# A nanobody against a Chitinophaga acyl-CoA thioester hydrolase

A phenylalanine on a helix lies at the centre of this site on an acyl-CoA thioester hydrolase from Chitinophaga. Every structure and outcome described here was computed, and none was measured.

Target: MIIKEPEALYTVRFSDCDPFGHLNNASYINYFMNAREDHLAATYNMHLKDYAVKGVGWVVAQHQISYLKPALVAEKVHIFSRVLEFSNNHILVEMWMTDEAKKKVKAFLWSKFVHIDLKTGKKAEHDEALLNLLGSIRVEHNGIDTFDQRVGAVLQSF

Starting nanobody: EVQLVESGGGLVQPGGSLTLSCAASGFTFSRNPMAWYRQAPGKKRELVAGIKTDGDIEYADSVKGRFTISRDNAKNSVYLQMNSLRAEDTAVYYCAAFEVRTKEYRQTSYWGQGTLVTVSS

Predicted starting complex, target first:
């Protein structure tokens, strides 16, 4: 059975926080991006370096983020990710962050990744193996299609 | 009333050593993360070292291998051992505590008055 919602646990570092001990808003993006890379490696055996050897990779075209509750210095947080949509050249990844007990949602993120040729910087197409993987791990929308609706759906599950 | 009192600052030559201490009162010391920050003239305050309640430690890259943070829960104190001091380490050093407010899932930060460390020949 393939896992569609990989997760991992992270500690909020002192250096990533403001003087009040809250995770800086910009740091959330870094935590989410690192977590997605970890999820790909740990859950799908997908290592970005293997694609770089082939001359391809991904760049972020867009983030949309909601800050719901503060993540606190030295706190442990869970980060979850899942594929919401994909095409021949893009992937929309949905991610959210919770407290350690998984009782409160702290942040919610959509990230749009565009596949690129690393030498030219132009769009590249996903290969067949990757399209098959994406198809097997993509989650269904179930009629909940906008960012705000998706935030609401995740909050209701808590 | 929360109080954080730093001591141990002073003038020291390059390559020298100092130990900073921070005595804490007015909160449950053993349950809260502690850190040392520093601020040089004209610069932003930056993390030097942080220590969690479970003993995990974070160092700034600039001090790693030269500075050691420790805590003594029996004495409600946090320490910074500074070795191989450089002119770039000249700053006011601040002790900080981050107290968790359980009902709000928010932290309150407390800061000492600072102790000056000057590294000069």
């Amino acid at each position: 059975m393939i896992i569609k919602e990989p997760e991992a646990l992270y500690t909020v570092r002192f250096s990533d926080c403001d003087p009040f001990g809250h995770l800086n808003n910009a740091s959330y993006i870094n935590y989410f991006m690192n977590a997605r890379e970890d999820h790909l490696a740990a859950t799908y055996n997908m290592h970005l370096k293997d694609y770089a050897v082939k001359g391809v990779g991904w760049v972020v075209a867009q983030h949309q983020i909601s800050y719901l509750k503060p993540a606190l210095v030295a706190e442990k947080v869970h980060i979850f990710s899942r594929v919401l949509e994909f095409s021949n050249n893009h992937i929309l990844v949905e991610m959210w962050m919770t407290d350690e007990a998984k009782k409160k949602v702290k942040a919610f993120l959509w990230s749009k990744f565009v596949h690129i040729d690393l030498k030219t910087g132009k769009k590249a197409e996903h290969d067949e193996a990757l399209l098959n993987l994406l198809g097997s791990i993509r989650v269904e929308h179930n009629g909940i299609d906008t960012f705000d609706q998706r935030v609401g759906a995740v909050l209701q599950s808590f | 009333e929360v109080q954080l009192v730093e001591s141990g600052g002073g003038l020291v030559q390059p390559g020298g050593s100092l130990t900073l201490s921070c005595a804490a009162s007015g909160f449950t010391f053993s349950r809260n993360p502690m850190a040392w920050y520093r601020q040089a003239p004209g610069k932003k305050r930056e993390l030097v070292a942080g220590i969690k309640t479970d003993g995990d430690i974070e160092y700034a890259d600039s001090v790693k291998g030269r500075f050691t943070i420790s805590r003594d829960n029996a004495k409600n104190s946090v320490y910074l051992q500074m070795n191989s001091l450089r002119a770039e380490d000249t700053a006011v050093y601040y002790c900080a505590a981050f107290e968790v407010r359980t009902k709000e899932y928010r932290q309150t930060s407390y800061w000492g008055q600072g102790t000056l460390v000057t590294v000069s020949s």

Numbering is sequential along each chain and follows no antibody scheme. At the start, that phenylalanine, target Phe14, was surrounded by binder Pro33, Ala35, Leu47, Glu58 and Phe98. CDR3 also reached the target loops carrying Pro19, Phe20, Leu72, Val73 and Lys104.

## 1. S109V

S109V, in CDR3, ranked lower than the start and was dropped. Binder Ser109 had hydrogen-bonded to the backbone of target Pro19 and rested against Phe20. Valine is branched and has no hydroxyl, and either could have mattered, but the variant could not be placed reliably.

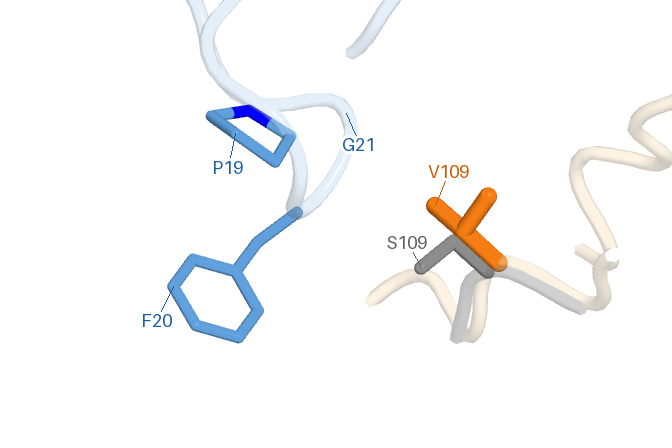
S109V beside target Pro19, Phe20 and Gly21, with the old side chain gray, the new one orange and target residues blue. The close-ups each come from a single predicted structure, whose polar contacts are dashed; the discussion ignores those that don't recur across predictions.

## 2. Y105D

With Y105D in CDR3, the modelled interaction got stronger, making this the running best. The tyrosine had simply leaned on target Lys104. Aspartate kept that contact, reached Pro70 and formed salt bridges with Lys69 and Lys104, while binder Thr102 gained a backbone hydrogen bond to target Lys104. A negative charge probably suited this basic patch better than a ring did.

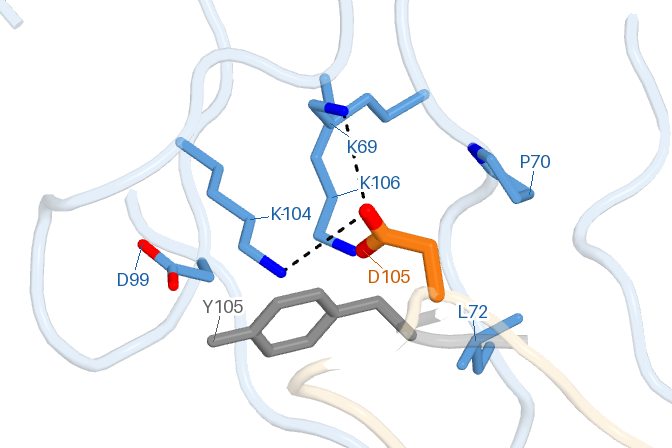
Y105D among target Lys69, Pro70, Lys104 and their neighbours.

## 3. I51T

The CDR2 edit I51T scored above the running best and was carried forward with Y105D. Both isoleucine and the smaller, more polar threonine only grazed target Phe14. Binder Pro33 gained contact with target Val73, and binder Thr102 lost its new hydrogen bond, a trade that does not clearly explain the improvement.

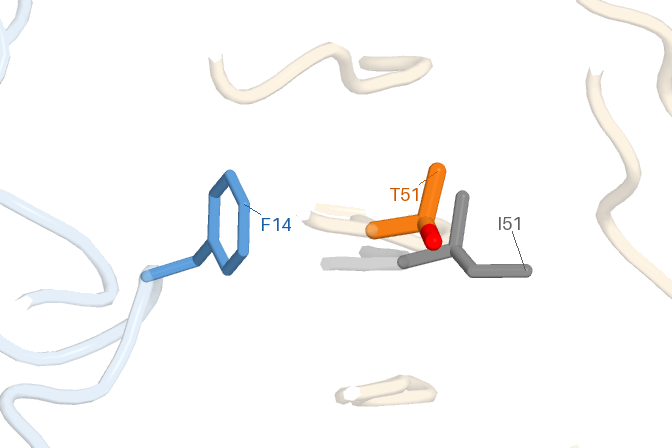
I51T near target Phe14.

## 4. T51W

At the same position, T51W ranked far lower, so threonine stayed. Threonine had been at the fringe of target Phe14, and the tryptophan variant gave no dependable complex. The large indole may not have fitted at the base of CDR2.

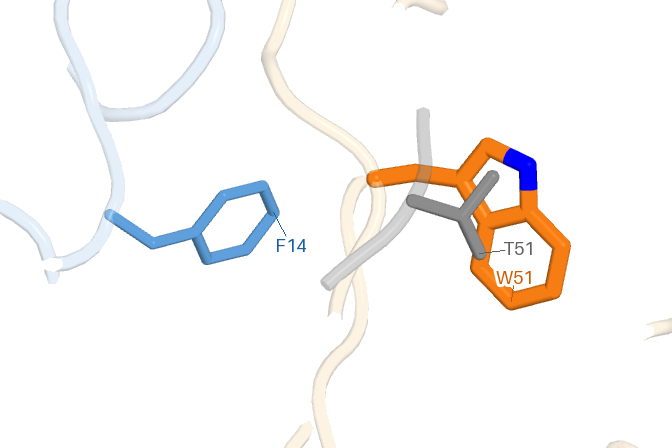
T51W near target Phe14, with the variant laid onto the earlier design's pose.

## 5. Q107W

Q107W, in CDR3, was predicted to bind much worse and was set aside. Binder Gln107 had lain against target Leu72, with backbone hydrogen bonds involving His22 and Val73. Tryptophan touched the same residues without those bonds, and binder Pro33 lost contact with target Val73. Bulk or lost polar contacts could have been responsible.

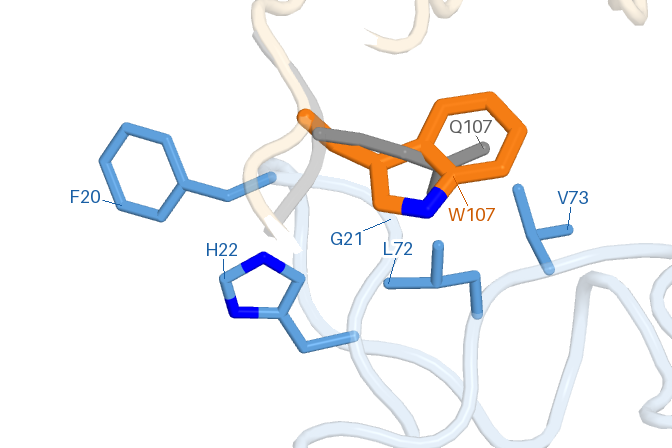
Q107W beside target His22, Leu72 and Val73.

## 6. E104L

The modelled interaction got much weaker with E104L, and this CDR3 edit was discarded. Binder Glu104 had formed a salt bridge with target Lys104. In the variant the nanobody shifted, putting the leucine against target Ile144, Ala153 and Val154, with a backbone hydrogen bond to Arg82. The charge pair may have helped hold the original orientation.

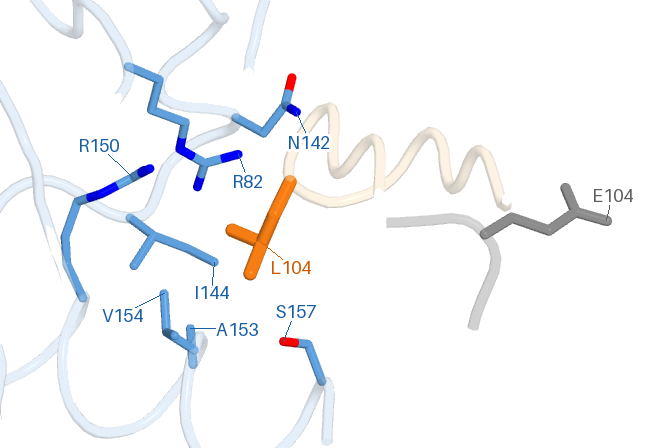
E104L near target Arg82, Ile144, Ala153 and Val154, with the old binder laid onto the new pose.

## 7. E58D

E58D, in CDR2, scored far below the running best and was not kept. Like glutamate, aspartate contacted target Arg13 and Phe14 and hydrogen-bonded to the backbone of Phe14 and Ser15. It lost a further hydrogen bond to Ser15, plausibly because it is one methylene shorter. Binder Thr102 regained its bond to target Lys104, while binder Pro33 left target Val73.

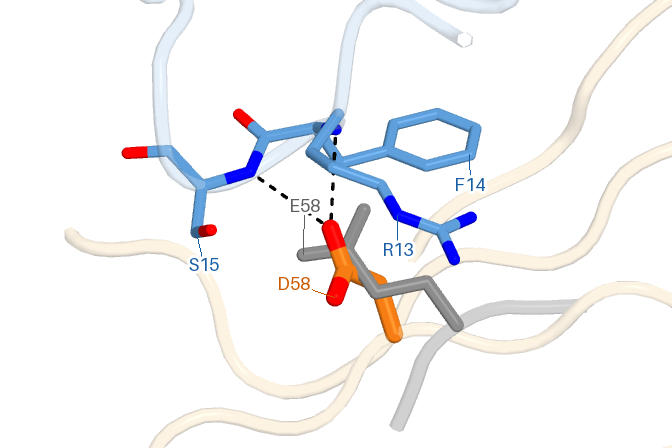
E58D beside target Arg13, Phe14 and Ser15.

## 8. D105E

D105E ranked about level with the running best, which kept its aspartate. Binder Asp105 was by then salt-bridged only to target Lys69, whereas glutamate lay against and paired with both Lys69 and Lys104. The extra reach brought no clear benefit, suggesting that charge mattered more than length here.

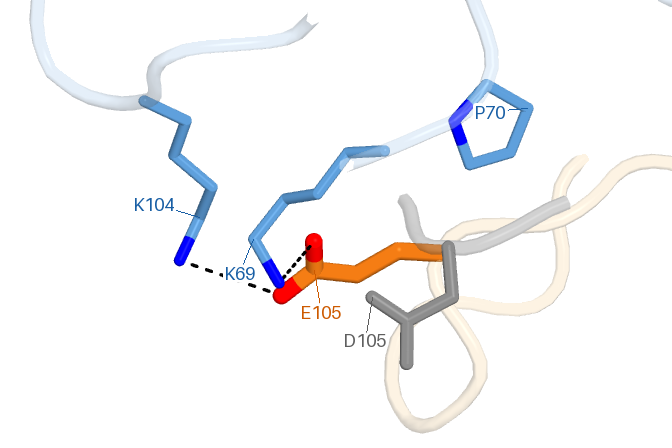
D105E with target Lys69, Pro70 and Lys104.

## 9. Q107A

Q107A was predicted to bind better and joined Y105D and I51T in the running best. Alanine gave up the glutamine's contacts with target His22, Leu72 and Val73 and settled against Gly21. Binder Thr102 and Trp111 gained backbone hydrogen bonds to target Lys104 and Pro19, respectively, and binder Asp105 reached target Pro70, although binder Pro33 lost target Val73.

Alanine and tryptophan both sacrificed the glutamine's hydrogen bonds, with opposite outcomes, so size is the likelier explanation. A small side chain may have let CDR3 seat more closely.

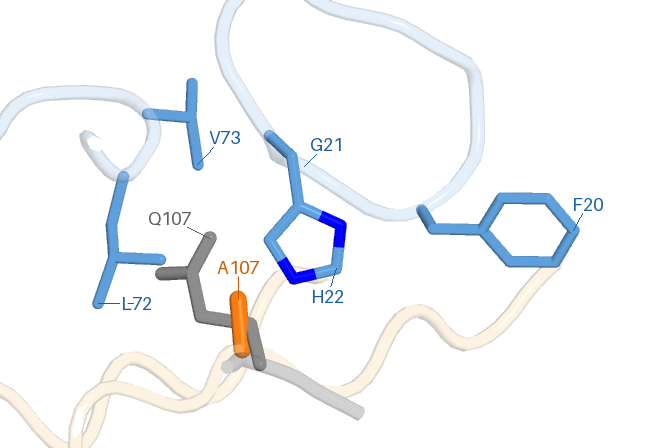
Q107A beside target Gly21, His22, Leu72 and Val73.

## 10. S109Q

With S109Q the design ranked much lower, and serine was retained. Glutamine lost the hydrogen bond to target Pro19 and only brushed Pro19 and Phe20. Binder Phe98 also came off target Phe20, and binder Trp111 off target Pro19. A new salt bridge from binder Asp54 to target Lys76 did not compensate. Together with the valine result, this suggested a snug spot suited to a small hydrogen-bond donor.

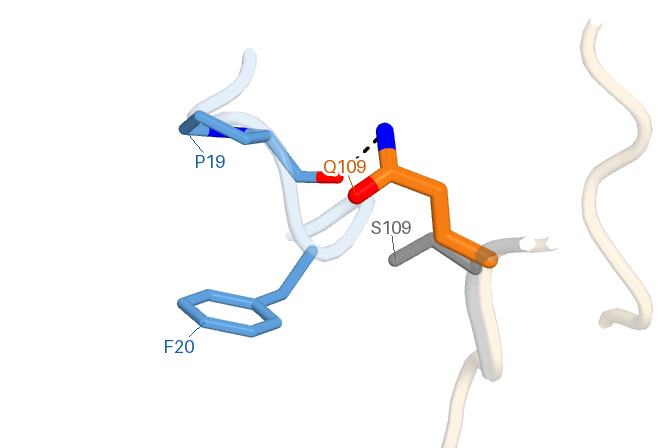
S109Q beside target Pro19 and Phe20.

## 11. K103E

The CDR3 charge reversal K103E left the modelled interaction essentially unchanged and was not adopted. Both residues made a backbone hydrogen bond to target Lys104, which may explain why the side chain mattered little. Binder Lys52 no longer sat close to the like charge of target Lys76, to no evident advantage.

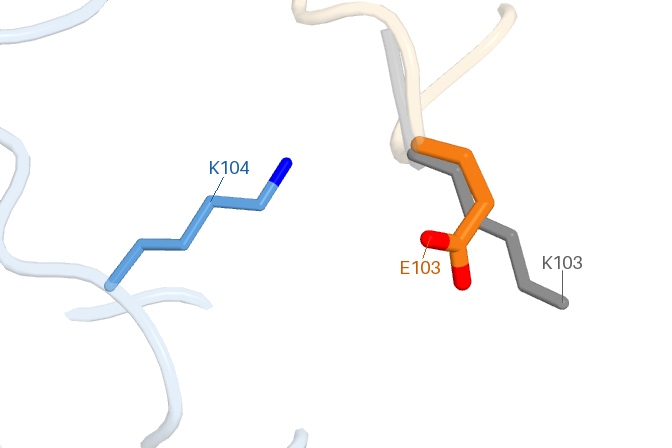
K103E next to target Lys104.

## 12. G50P

G50P, in CDR2, scored far below the running best and was dropped. Binder Gly50 had made only glancing contact with target Phe14, and no trustworthy arrangement emerged for the variant. Proline restricts the backbone and lacks an amide hydrogen, so it may have distorted the binder there.

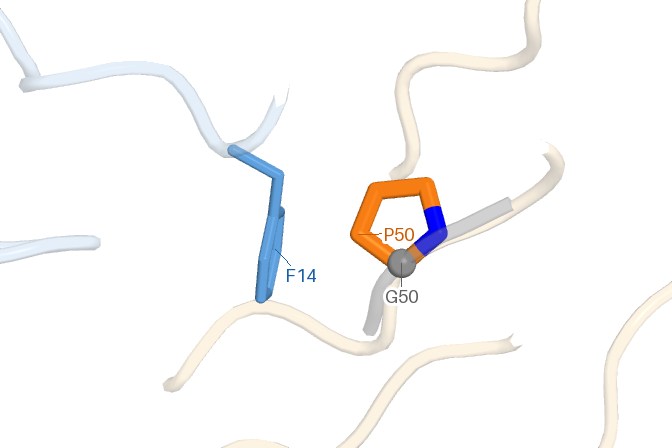
G50P near target Phe14, with the variant laid onto the earlier design's pose.

## 13. E58D

Repeated on the design carrying Ala107, E58D was predicted to bind worse, and glutamate stayed. Aspartate kept the backbone bonds to target Phe14 and Ser15 and added a salt bridge with Arg13, but again lost the further bond to Ser15. Binder Trp111 also lost its hydrogen bond to target Pro19. The recurring loss at Ser15 suggested that glutamate's reach mattered.

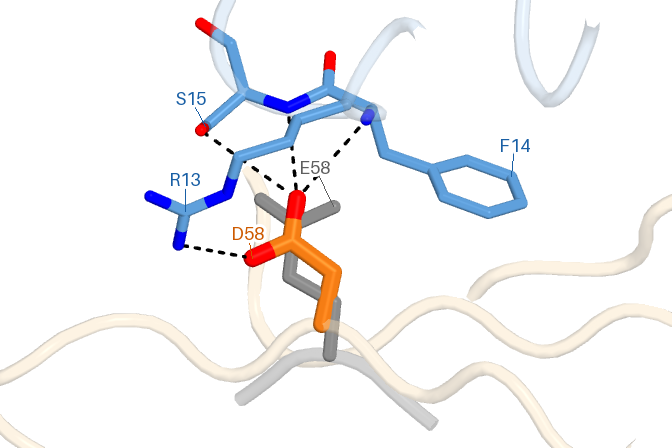
E58D with target Arg13, Phe14 and Ser15.

## 14. K52V

K52V, in CDR2, scored about the same as the running best, so lysine remained. Binder Lys52 had touched target Ala74 and hydrogen-bonded to its backbone, but lay near the positive Lys76. Valine shed both the bond and the repulsion and contacted target Phe14 and Ala74, while binder Trp111 lost its bond to target Pro19. Gains and losses may have cancelled.

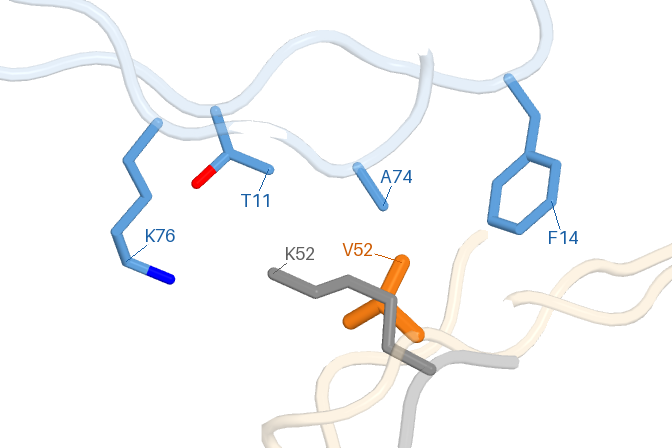
K52V among target Thr11, Phe14, Ala74 and Lys76.

## 15. F98L

F98L, in CDR3, made the modelled interaction far weaker and was not kept. Binder Phe98 had spanned target Phe14, Phe20, Gly21 and Val73, linking the helix to the neighbouring loops. The leucine variant found no convincing position on the target, perhaps because a smaller aliphatic group could not replace the broad, flat ring.

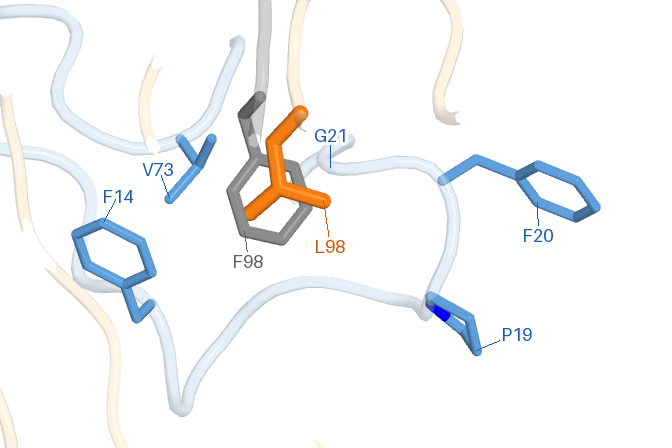
F98L among target Phe14, Phe20, Gly21 and Val73.

## The final design and what the target wants

The overall best carried I51T, Y105D and Q107A. It ranked far higher than the start, and its interface was predicted with confidence.

Final nanobody: EVQLVESGGGLVQPGGSLTLSCAASGFTFSRNPMAWYRQAPGKKRELVAGTKTDGDIEYADSVKGRFTISRDNAKNSVYLQMNSLRAEDTAVYYCAAFEVRTKEDRATSYWGQGTLVTVSS

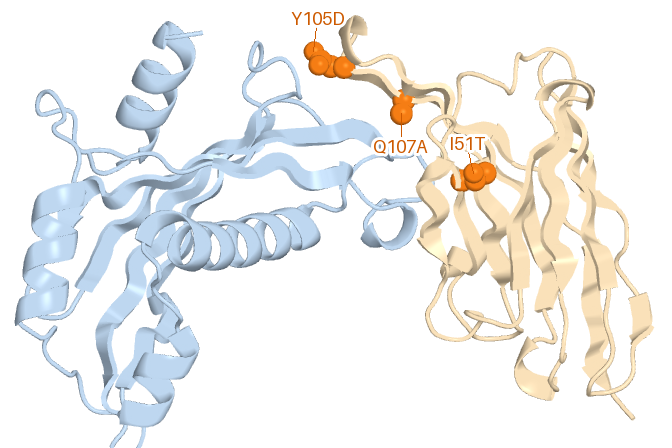
The whole final complex, with the target pale blue, the binder pale orange and side chains that differ from the start as orange spheres.

The predictions favor a nonpolar enclosure for target Phe14, with an aromatic ring at binder position 98. Binder Pro33, Ala35 and Leu47 complete it, though they were never varied. Beside it, they favor glutamate at binder 58 to reach target Ser15, and acids at binder 104 and 105 facing the patch formed by target Lys69 and Lys104. Either acid serves at 105.

Along the target loop from Pro19 to Gly21, they favor small binder residues, alanine at 107 and serine at 109, with binder Trp111 resting on target Pro19. Threonine is preferred at binder 51 for unclear reasons, while 52 and 103 tolerated the edits tried. In the binder, the predictions argue against tryptophan at 51 or 107, larger residues at 109, proline at 50, a shorter acid at 58, and leucine in place of the ring at 98 or the charge at 104.